# Fitting a minibinder to an ArnR1-like winged helix domain

How does a small helical protein grip a surface where flexible, oily methionines lie beside a charged arginine and a partly polar loop? It has to cover the nonpolar atoms while leaving polar groups access to water or a partner. This is the problem posed by the target, an ArnR1-like winged helix-turn-helix domain-containing protein from Thermocladium.

Target sequence, possibly a single domain of the protein: MEHVVQHVLTVLQFNSAVSKEHSIRVRDLARLINMGEDELRRIINDLSSNGYVELIDDAVFLTRKGMMRVMSKFS

Starting binder, 76 residues: SEAEKLLKEAEELKKDPNVTKKDAKKVMKKVKKAVKKGIKSALIKKILFTLLKVALKLGPDLFDKFFDYYKEVVSQ

Structure prediction before any mutation:
């Protein structure tokens, strides 16, 4: 679970999904990471409830907190 | 190239345990000038991500300022 969460956040960062204007649709993100949409939605909902991402209009982007988490794992 | 030199400068800051806010701001000024000259965003994104890692060590206020600029650049 932790490795999957880190992978999702890393893919968002790599694709510069850091604002609503540059968010990635859940379907597109699922294809990028080769994951089922239902599983990805559960992960995204958990990340959103913890403040790491925002889900708006079925698209997701990293918050400041999410960006900080991605970076702490690579130091 | 100029972008490659800036990436090297940012990576050296990342490795430096004694890096200061002044050091990071100096490199960020160079990056801002390079972006104004039209240097490619792909390398600039990598440089800015590296500077964000440096700023994370230096404090939340500096991180916020660098993150605001990062978001501005990727919007272009």

All structures and outcomes described here are computed predictions, and none has been measured.

In the starting model, binder helix 3 sets F49, L52, K53 and L56 against a target patch that includes M67, M68 and M71. Binder helix 4 runs from this patch and target R64 to the target loop bearing S16, V18 and H22. Each round edits the parent sequence, meaning the best design so far, and edits carry forward only if the variant ranks higher.

## The ends of helix 4 and nearby positions

Round 1. What follows from P60Q and K65E, both in binder helix 4?

Result: The pair is predicted to be tolerated, and the parent sequence stays. Binder P60 only grazes target R64, and Q60 grazes R64 and M68. Neither lysine nor glutamate at binder position 65 keeps a lasting contact, which may explain why reversing its charge matters little.

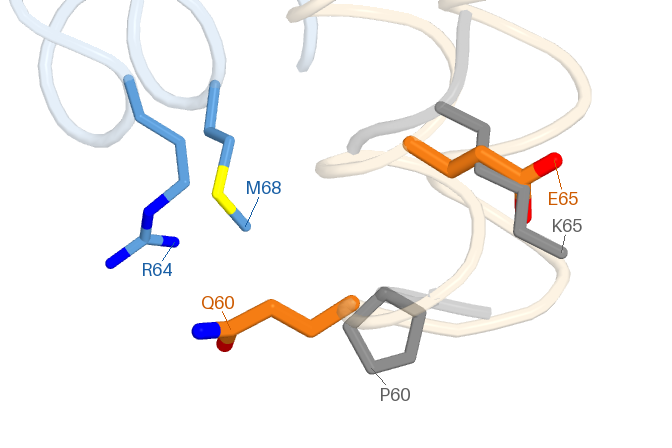
P60Q and K65E near target R64 and M68, with old side chains gray, new ones orange and target residues blue. In every panel, a dashed line is a polar contact in that particular model; the description keeps to bonds found in a majority of the models.

Round 2. How does the binder fare with L56G in helix 3 and S75I in helix 4?

Result: It ranks lower. In the parent sequence, L56 rests on target M68 and binder S75 on target H22, but the variant cannot be placed reliably. Glycine removes a nonpolar side chain and tends to loosen helices, a plausible cost, though the isoleucine may also contribute.

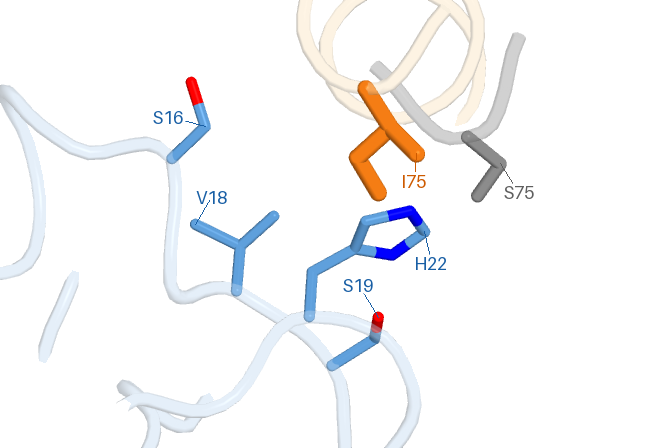
S75I beside target S16, V18, S19 and H22.

Round 3. What does V74Q do on its own in helix 4?

Result: The ranking is essentially unchanged, so the edit is not kept. Like valine, binder Q74 lies against target S16. It adds a hydrogen bond there and a backbone hydrogen bond to target H22, while binder K45 loses its bond to S16. These changes may roughly cancel.

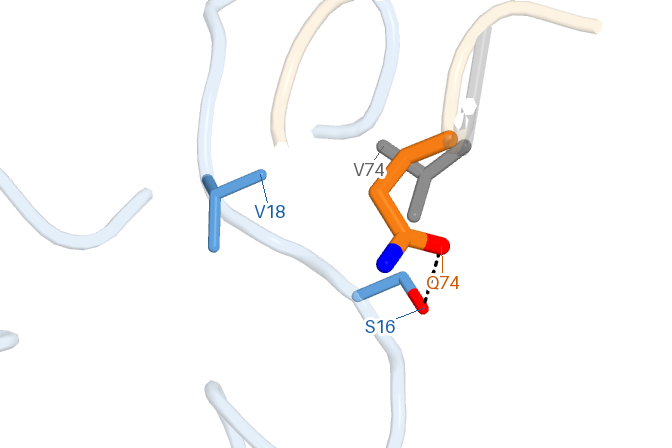
V74Q with target S16 and V18.

## Facing the methionine patch and target R64

Round 4. What happens when helix 4 takes F67L and V74S?

Result: The edits are predicted to impair binding. Binder F67 originally spans target V18, R64 and M67, and V74 meets target S16. Both replacements are smaller and may leave this surface poorly covered, although the variant yields no trustworthy complex to confirm it.

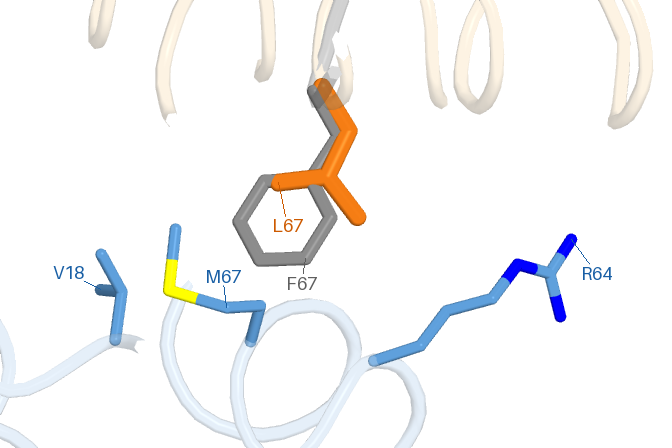
F67L among target V18, R64 and M67.

Round 5. How do L52M in helix 3 and D64W in helix 4 compare with the parent sequence?

Result: The variant underperforms in silico, and its placement is uncertain. Binder L52 normally touches target M71, while D64 forms a salt bridge with target R64. Tryptophan cannot supply that charge pairing, and methionine is more flexible than leucine, so either edit could be responsible.

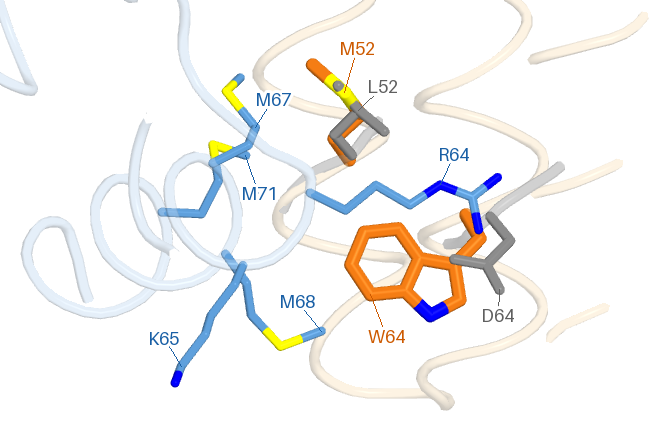
D64W and L52M with target R64, M67, M68 and M71.

Round 6. What comes of the adjacent helix 3 edits L52W and K53L?

Result: The predicted loss is large. Both original residues contact target M71, and binder K53 also reaches target F74. No dependable arrangement emerges for the variant. Tryptophan may be too bulky for position 52, but its effect cannot be separated from that of K53L.

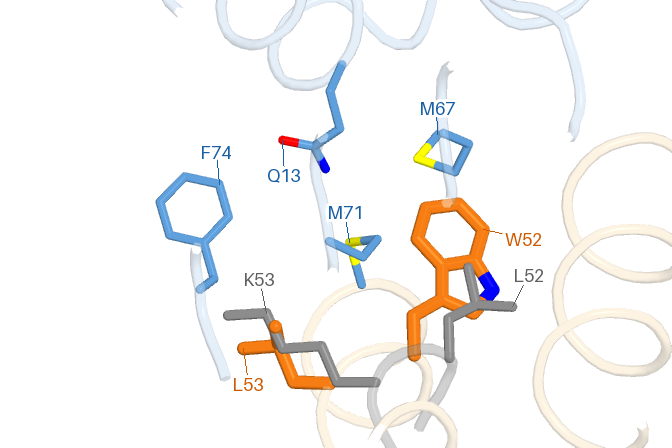
K53L and L52W near target Q13, M67, M71 and F74.

Round 7. How does the single edit F63Q in helix 4 turn out?

Result: It is predicted to be damaging. The ring of binder F63 lies against target R64, M68 and M71, and with glutamine the binder has no well-defined position. A polar amide is probably a poor substitute for a broad nonpolar face among methionines.

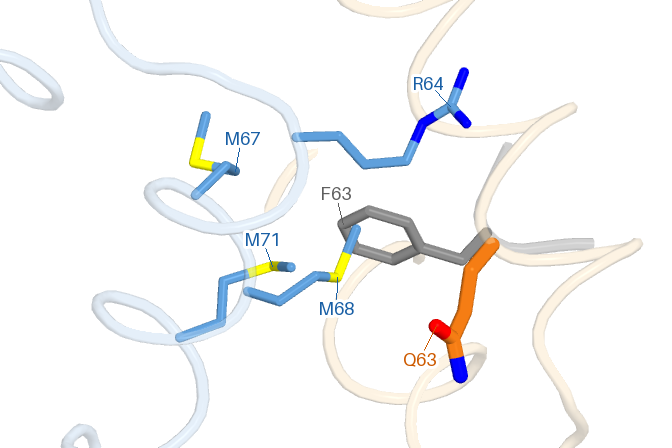
F63Q facing target R64, M67, M68 and M71.

Round 8. What is the effect of K53E in helix 3 together with V74Y in helix 4?

Result: This variant ranks lower, with its docking unresolved. Binder K53 can lay its long hydrocarbon stem along target M71 and F74, whereas glutamate would bring a charge closer to them. Tyrosine might also crowd target S16, where binder V74 sits.

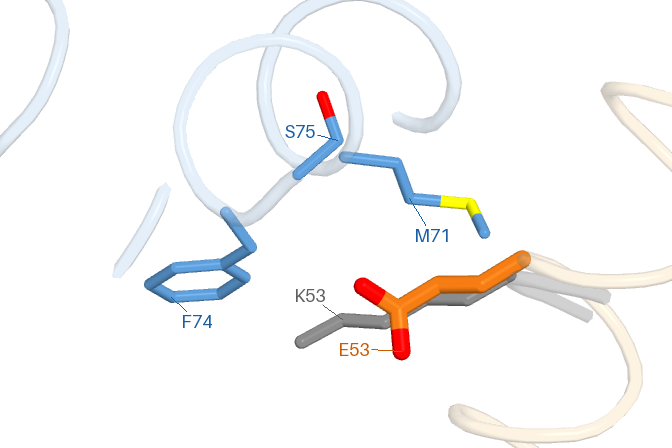
K53E beside target M71, F74 and S75.

Round 9. Where do L52R in helix 3 and P60W in helix 4 leave the design?

Result: It underperforms the parent sequence in silico, and its contacts cannot be assigned. Arginine puts a charge where binder L52 meets nonpolar target M71, a likely mismatch. Binder position 60 only skims target R64 and accepts glutamine in round 1, but tryptophan could be harder to accommodate.

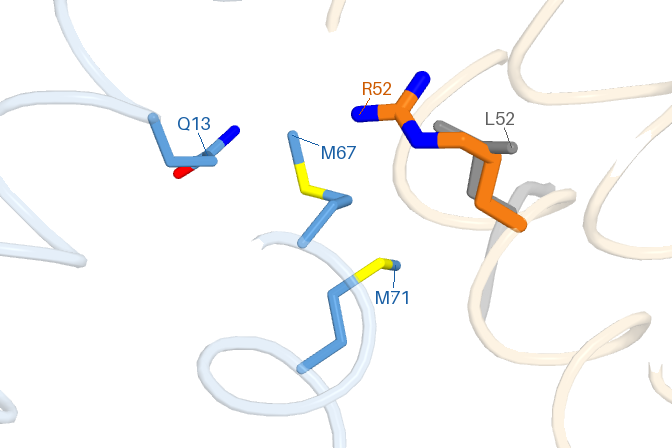
L52R near target Q13, M67 and M71.

Round 10. What about L52K in helix 3 with Y70D in helix 4?

Result: Together they are predicted to impair binding severely, and no reliable complex is found. Binder L52 covers target M71 in the parent sequence, and Y70 covers target V18 and M67. Charged replacements would have to shed water to lie on these nonpolar groups, which probably costs more than it returns.

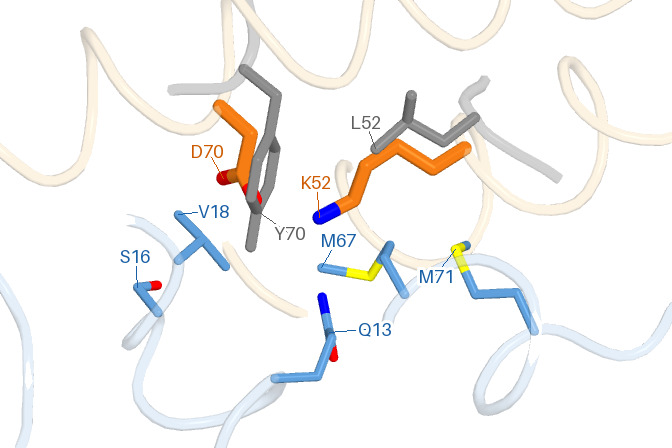
L52K and Y70D with target Q13, S16, V18, M67 and M71.

Round 11. How does helix 4 respond to F63Y and F67M?

Result: The pair brings a predicted loss. Between them, the binder's phenylalanines contact target V18, R64, M67, M68 and M71, while the variant's fit remains unclear. A hydroxyl among methionines, or the removal of a flat ring at binder position 67, could account for the drop.

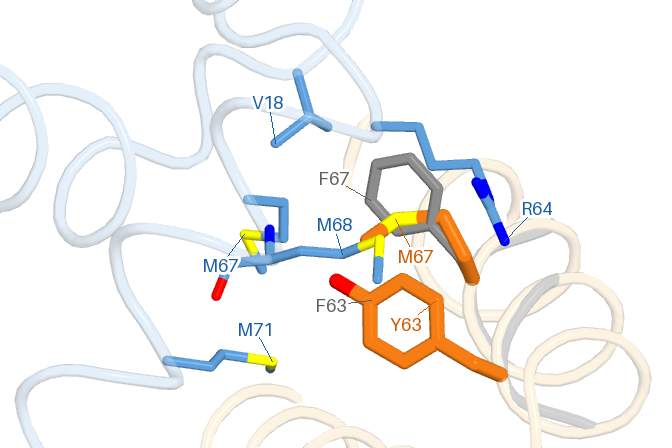
F63Y and F67M, laid onto the parent sequence's pose, with target V18, R64, M67, M68 and M71.

Round 12. What do F49Y and K53F in helix 3 produce?

Result: They are predicted to be tolerated, and neither is adopted. Binder Y49 keeps the contacts of F49 with target Q13, M67 and M71. Binder F53 stays on target M71 but meets target S75 in place of F74. Both edits may be neutral, or their effects may offset each other.

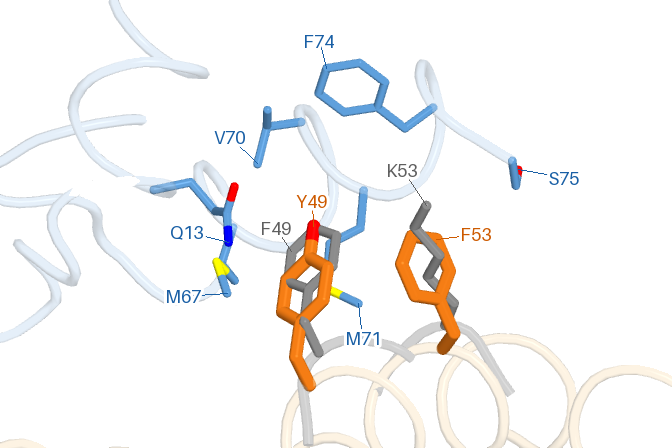
F49Y and K53F with target Q13, M67, M71, F74 and S75.

Round 13. What is the outcome of L56F in helix 3 and F67W in helix 4?

Result: The pair is predicted to improve binding, and both edits enter the parent sequence. Binder F56 retains leucine's contact with target M68 and extends to M71. Binder W67 keeps target V18, R64 and M67 and adds T63. Larger rings seem to cover the surface more fully, though neither edit can be credited alone.

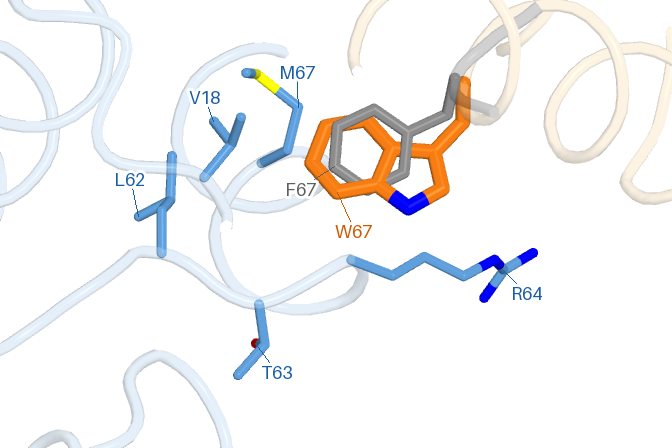
F67W among target V18, L62, T63, R64 and M67.

Round 14. How do L52V in helix 3 and Y70F in helix 4 perform?

Result: They rank far lower, leaving no credible bound arrangement. Valine is shorter and less suited to helices than binder L52, so it may fall short of target M71. Phenylalanine removes the hydroxyl of binder Y70, which lies by target V18 and M67 in the starting model. Those contacts do not readily explain so large a drop.

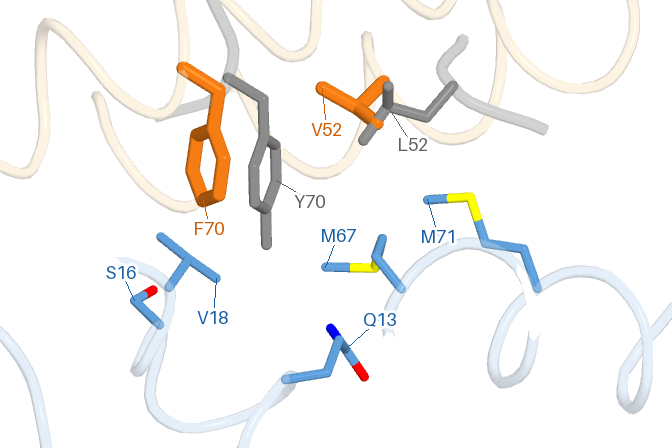
Y70F and L52V with target Q13, S16, V18, M67 and M71.

## Helix 3 beside target M71 and F74

Round 15. What does K53F do alone in the current parent sequence?

Result: It is predicted to be advantageous and carries forward. Here binder K53 contacts only target M71, whereas F53 also reaches target F74, although binder F63 slips off M71. An aromatic ring plausibly suits these nonpolar partners. Round 12 includes F49Y and lacks L56F and F67W, and either difference could explain its flat outcome.

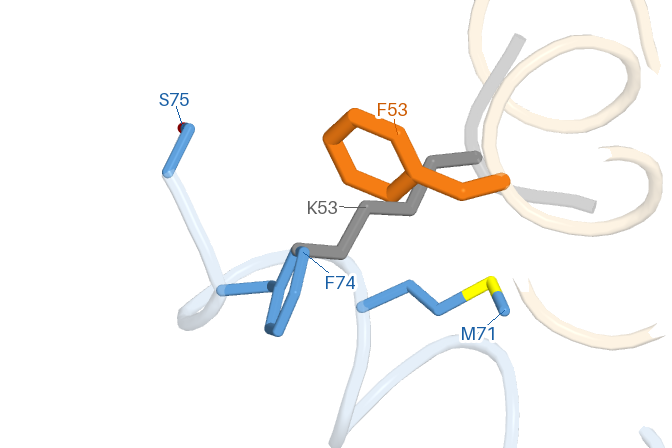
K53F with target M71, F74 and S75.

Round 16. And what of F53R at the same position?

Result: Arginine underperforms in silico, so phenylalanine stays. Binder R53 still touches target M71 and F74, while binder F63 loses contact with target R64. Since position 53 keeps the same partners, the drop suggests that they favor an uncharged ring over a charged chain.

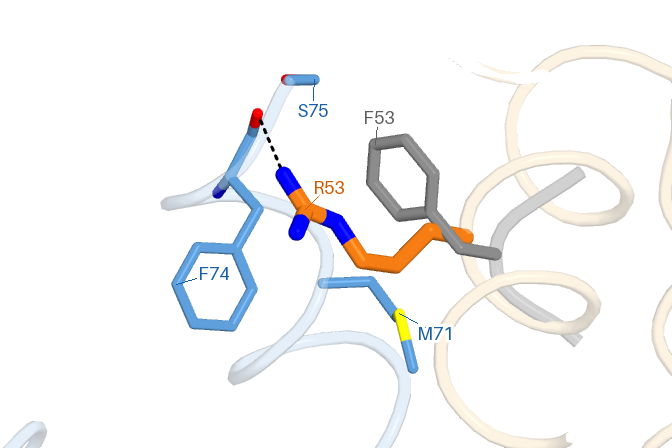
F53R with target M71, F74 and S75.

## The target loop and the neighboring helix

Round 17. How does K71R in helix 4 affect the design?

Result: It ranks about level with the parent sequence and is set aside. Binder R71 leans on target V18 as lysine does and adds a hydrogen bond to its backbone. That bond may bring little because it has to compete with water.

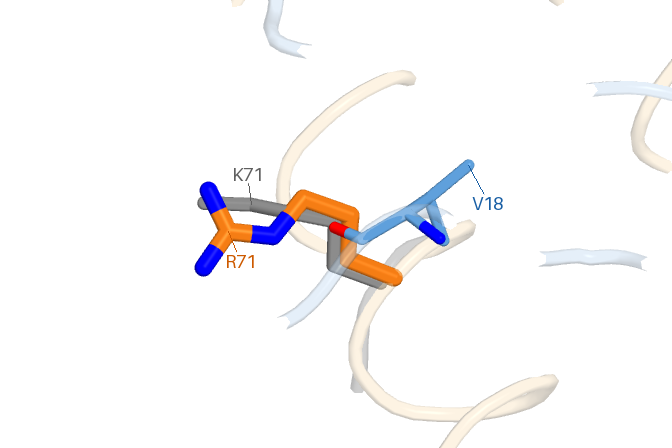
K71R beside target V18.

Round 18. What happens with F56L in helix 3 and F63Y in helix 4?

Result: The combination is predicted to be damaging. Binder L56 keeps target M68 and M71 but loses S72. Binder Y63 hydrogen-bonds to the backbone of target R64 and M68, and its ring stays on M68 while trading R64 and M67 for M71. Binder F53 also gains target S75. The new contacts apparently fail to repay the lost packing.

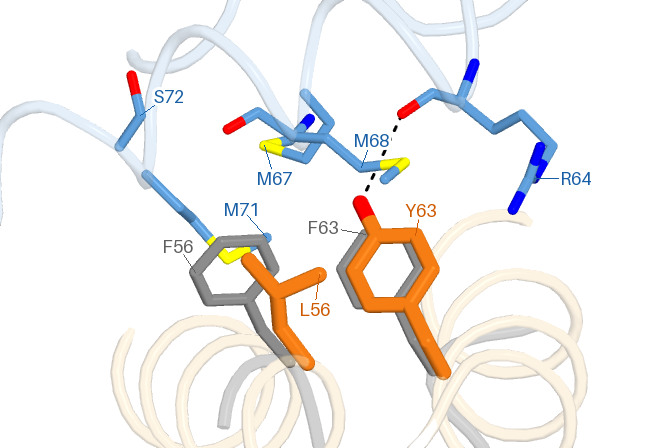
F63Y and F56L with target R64, M67, M68, M71 and S72.

Round 19. What follows from K71V and S75T in helix 4?

Result: This is a predicted gain, and both edits are kept. Binder V71 preserves lysine's contact with target V18 using a compact nonpolar group. Where binder S75 only brushes target S19 and H22, T75 settles against H22 and makes a backbone hydrogen bond with it. Binder Y70 also gains a hydrogen bond to target Q13. A closer fit along the loop is a plausible cause, with each edit's share unknown.

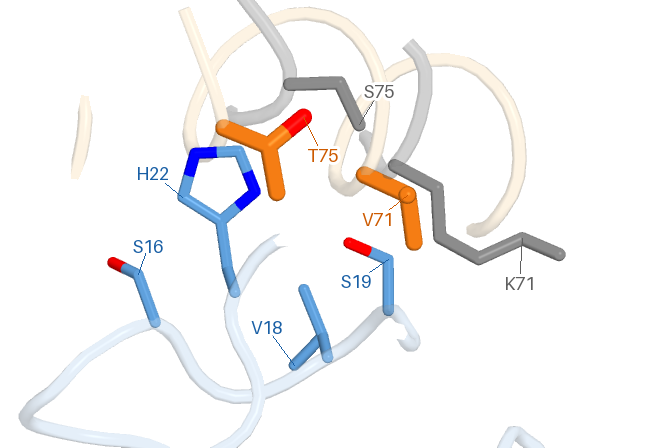
S75T and K71V along target S16, V18, S19 and H22.

## The whole interface

The best design overall carries K53F, L56F, F67W, K71V and S75T. It ranks far higher than the starting binder, and its interface is predicted with confidence.

Final sequence: SEAEKLLKEAEELKKDPNVTKKDAKKVMKKVKKAVKKGIKSALIKKILFTLLFVAFKLGPDLFDKFWDYYVEVVTQ

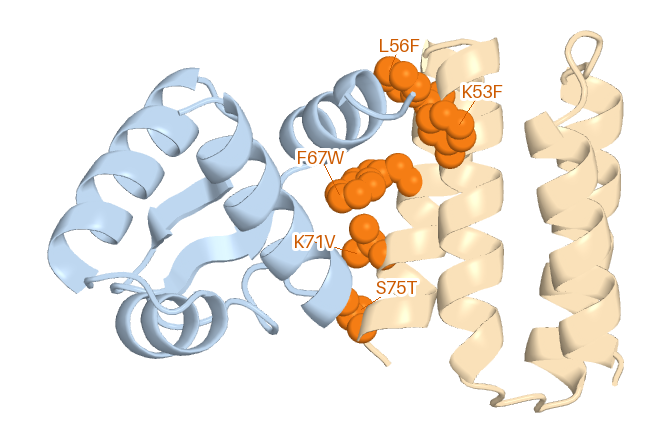
The final complex, with the target pale blue, the binder pale orange and side chains that differ from the start as orange spheres.

## What this target wants from a binder

The predictions favor a broad, largely aromatic face over the target's methionines. On binder helix 3, F49 and F53 cover target M71 and F74, L52 meets M67 and M71, and F56 spans M68, M71 and S72. On binder helix 4, F63 lies across target R64, M67 and M68, and the large ring of W67 reaches from that region to target V18.

Around this core, the favored design pairs binder D64 with the charge of target R64, and uses binder K45 and Y70 for hydrogen bonds to target S16 and Q13, respectively. The compact binder residues V71, V74 and T75 follow the target loop at V18, S16 and H22.

The predictions disfavor shrinking the core side chains or making them polar or charged, with the clearest evidence at binder positions 53 and 63. Every variant that replaces binder L52 ranks lower, though always alongside another edit, so leucine is the cautious choice. Added hydrogen bonds do not by themselves ensure a predicted gain, and the models favor keeping the nonpolar packing intact.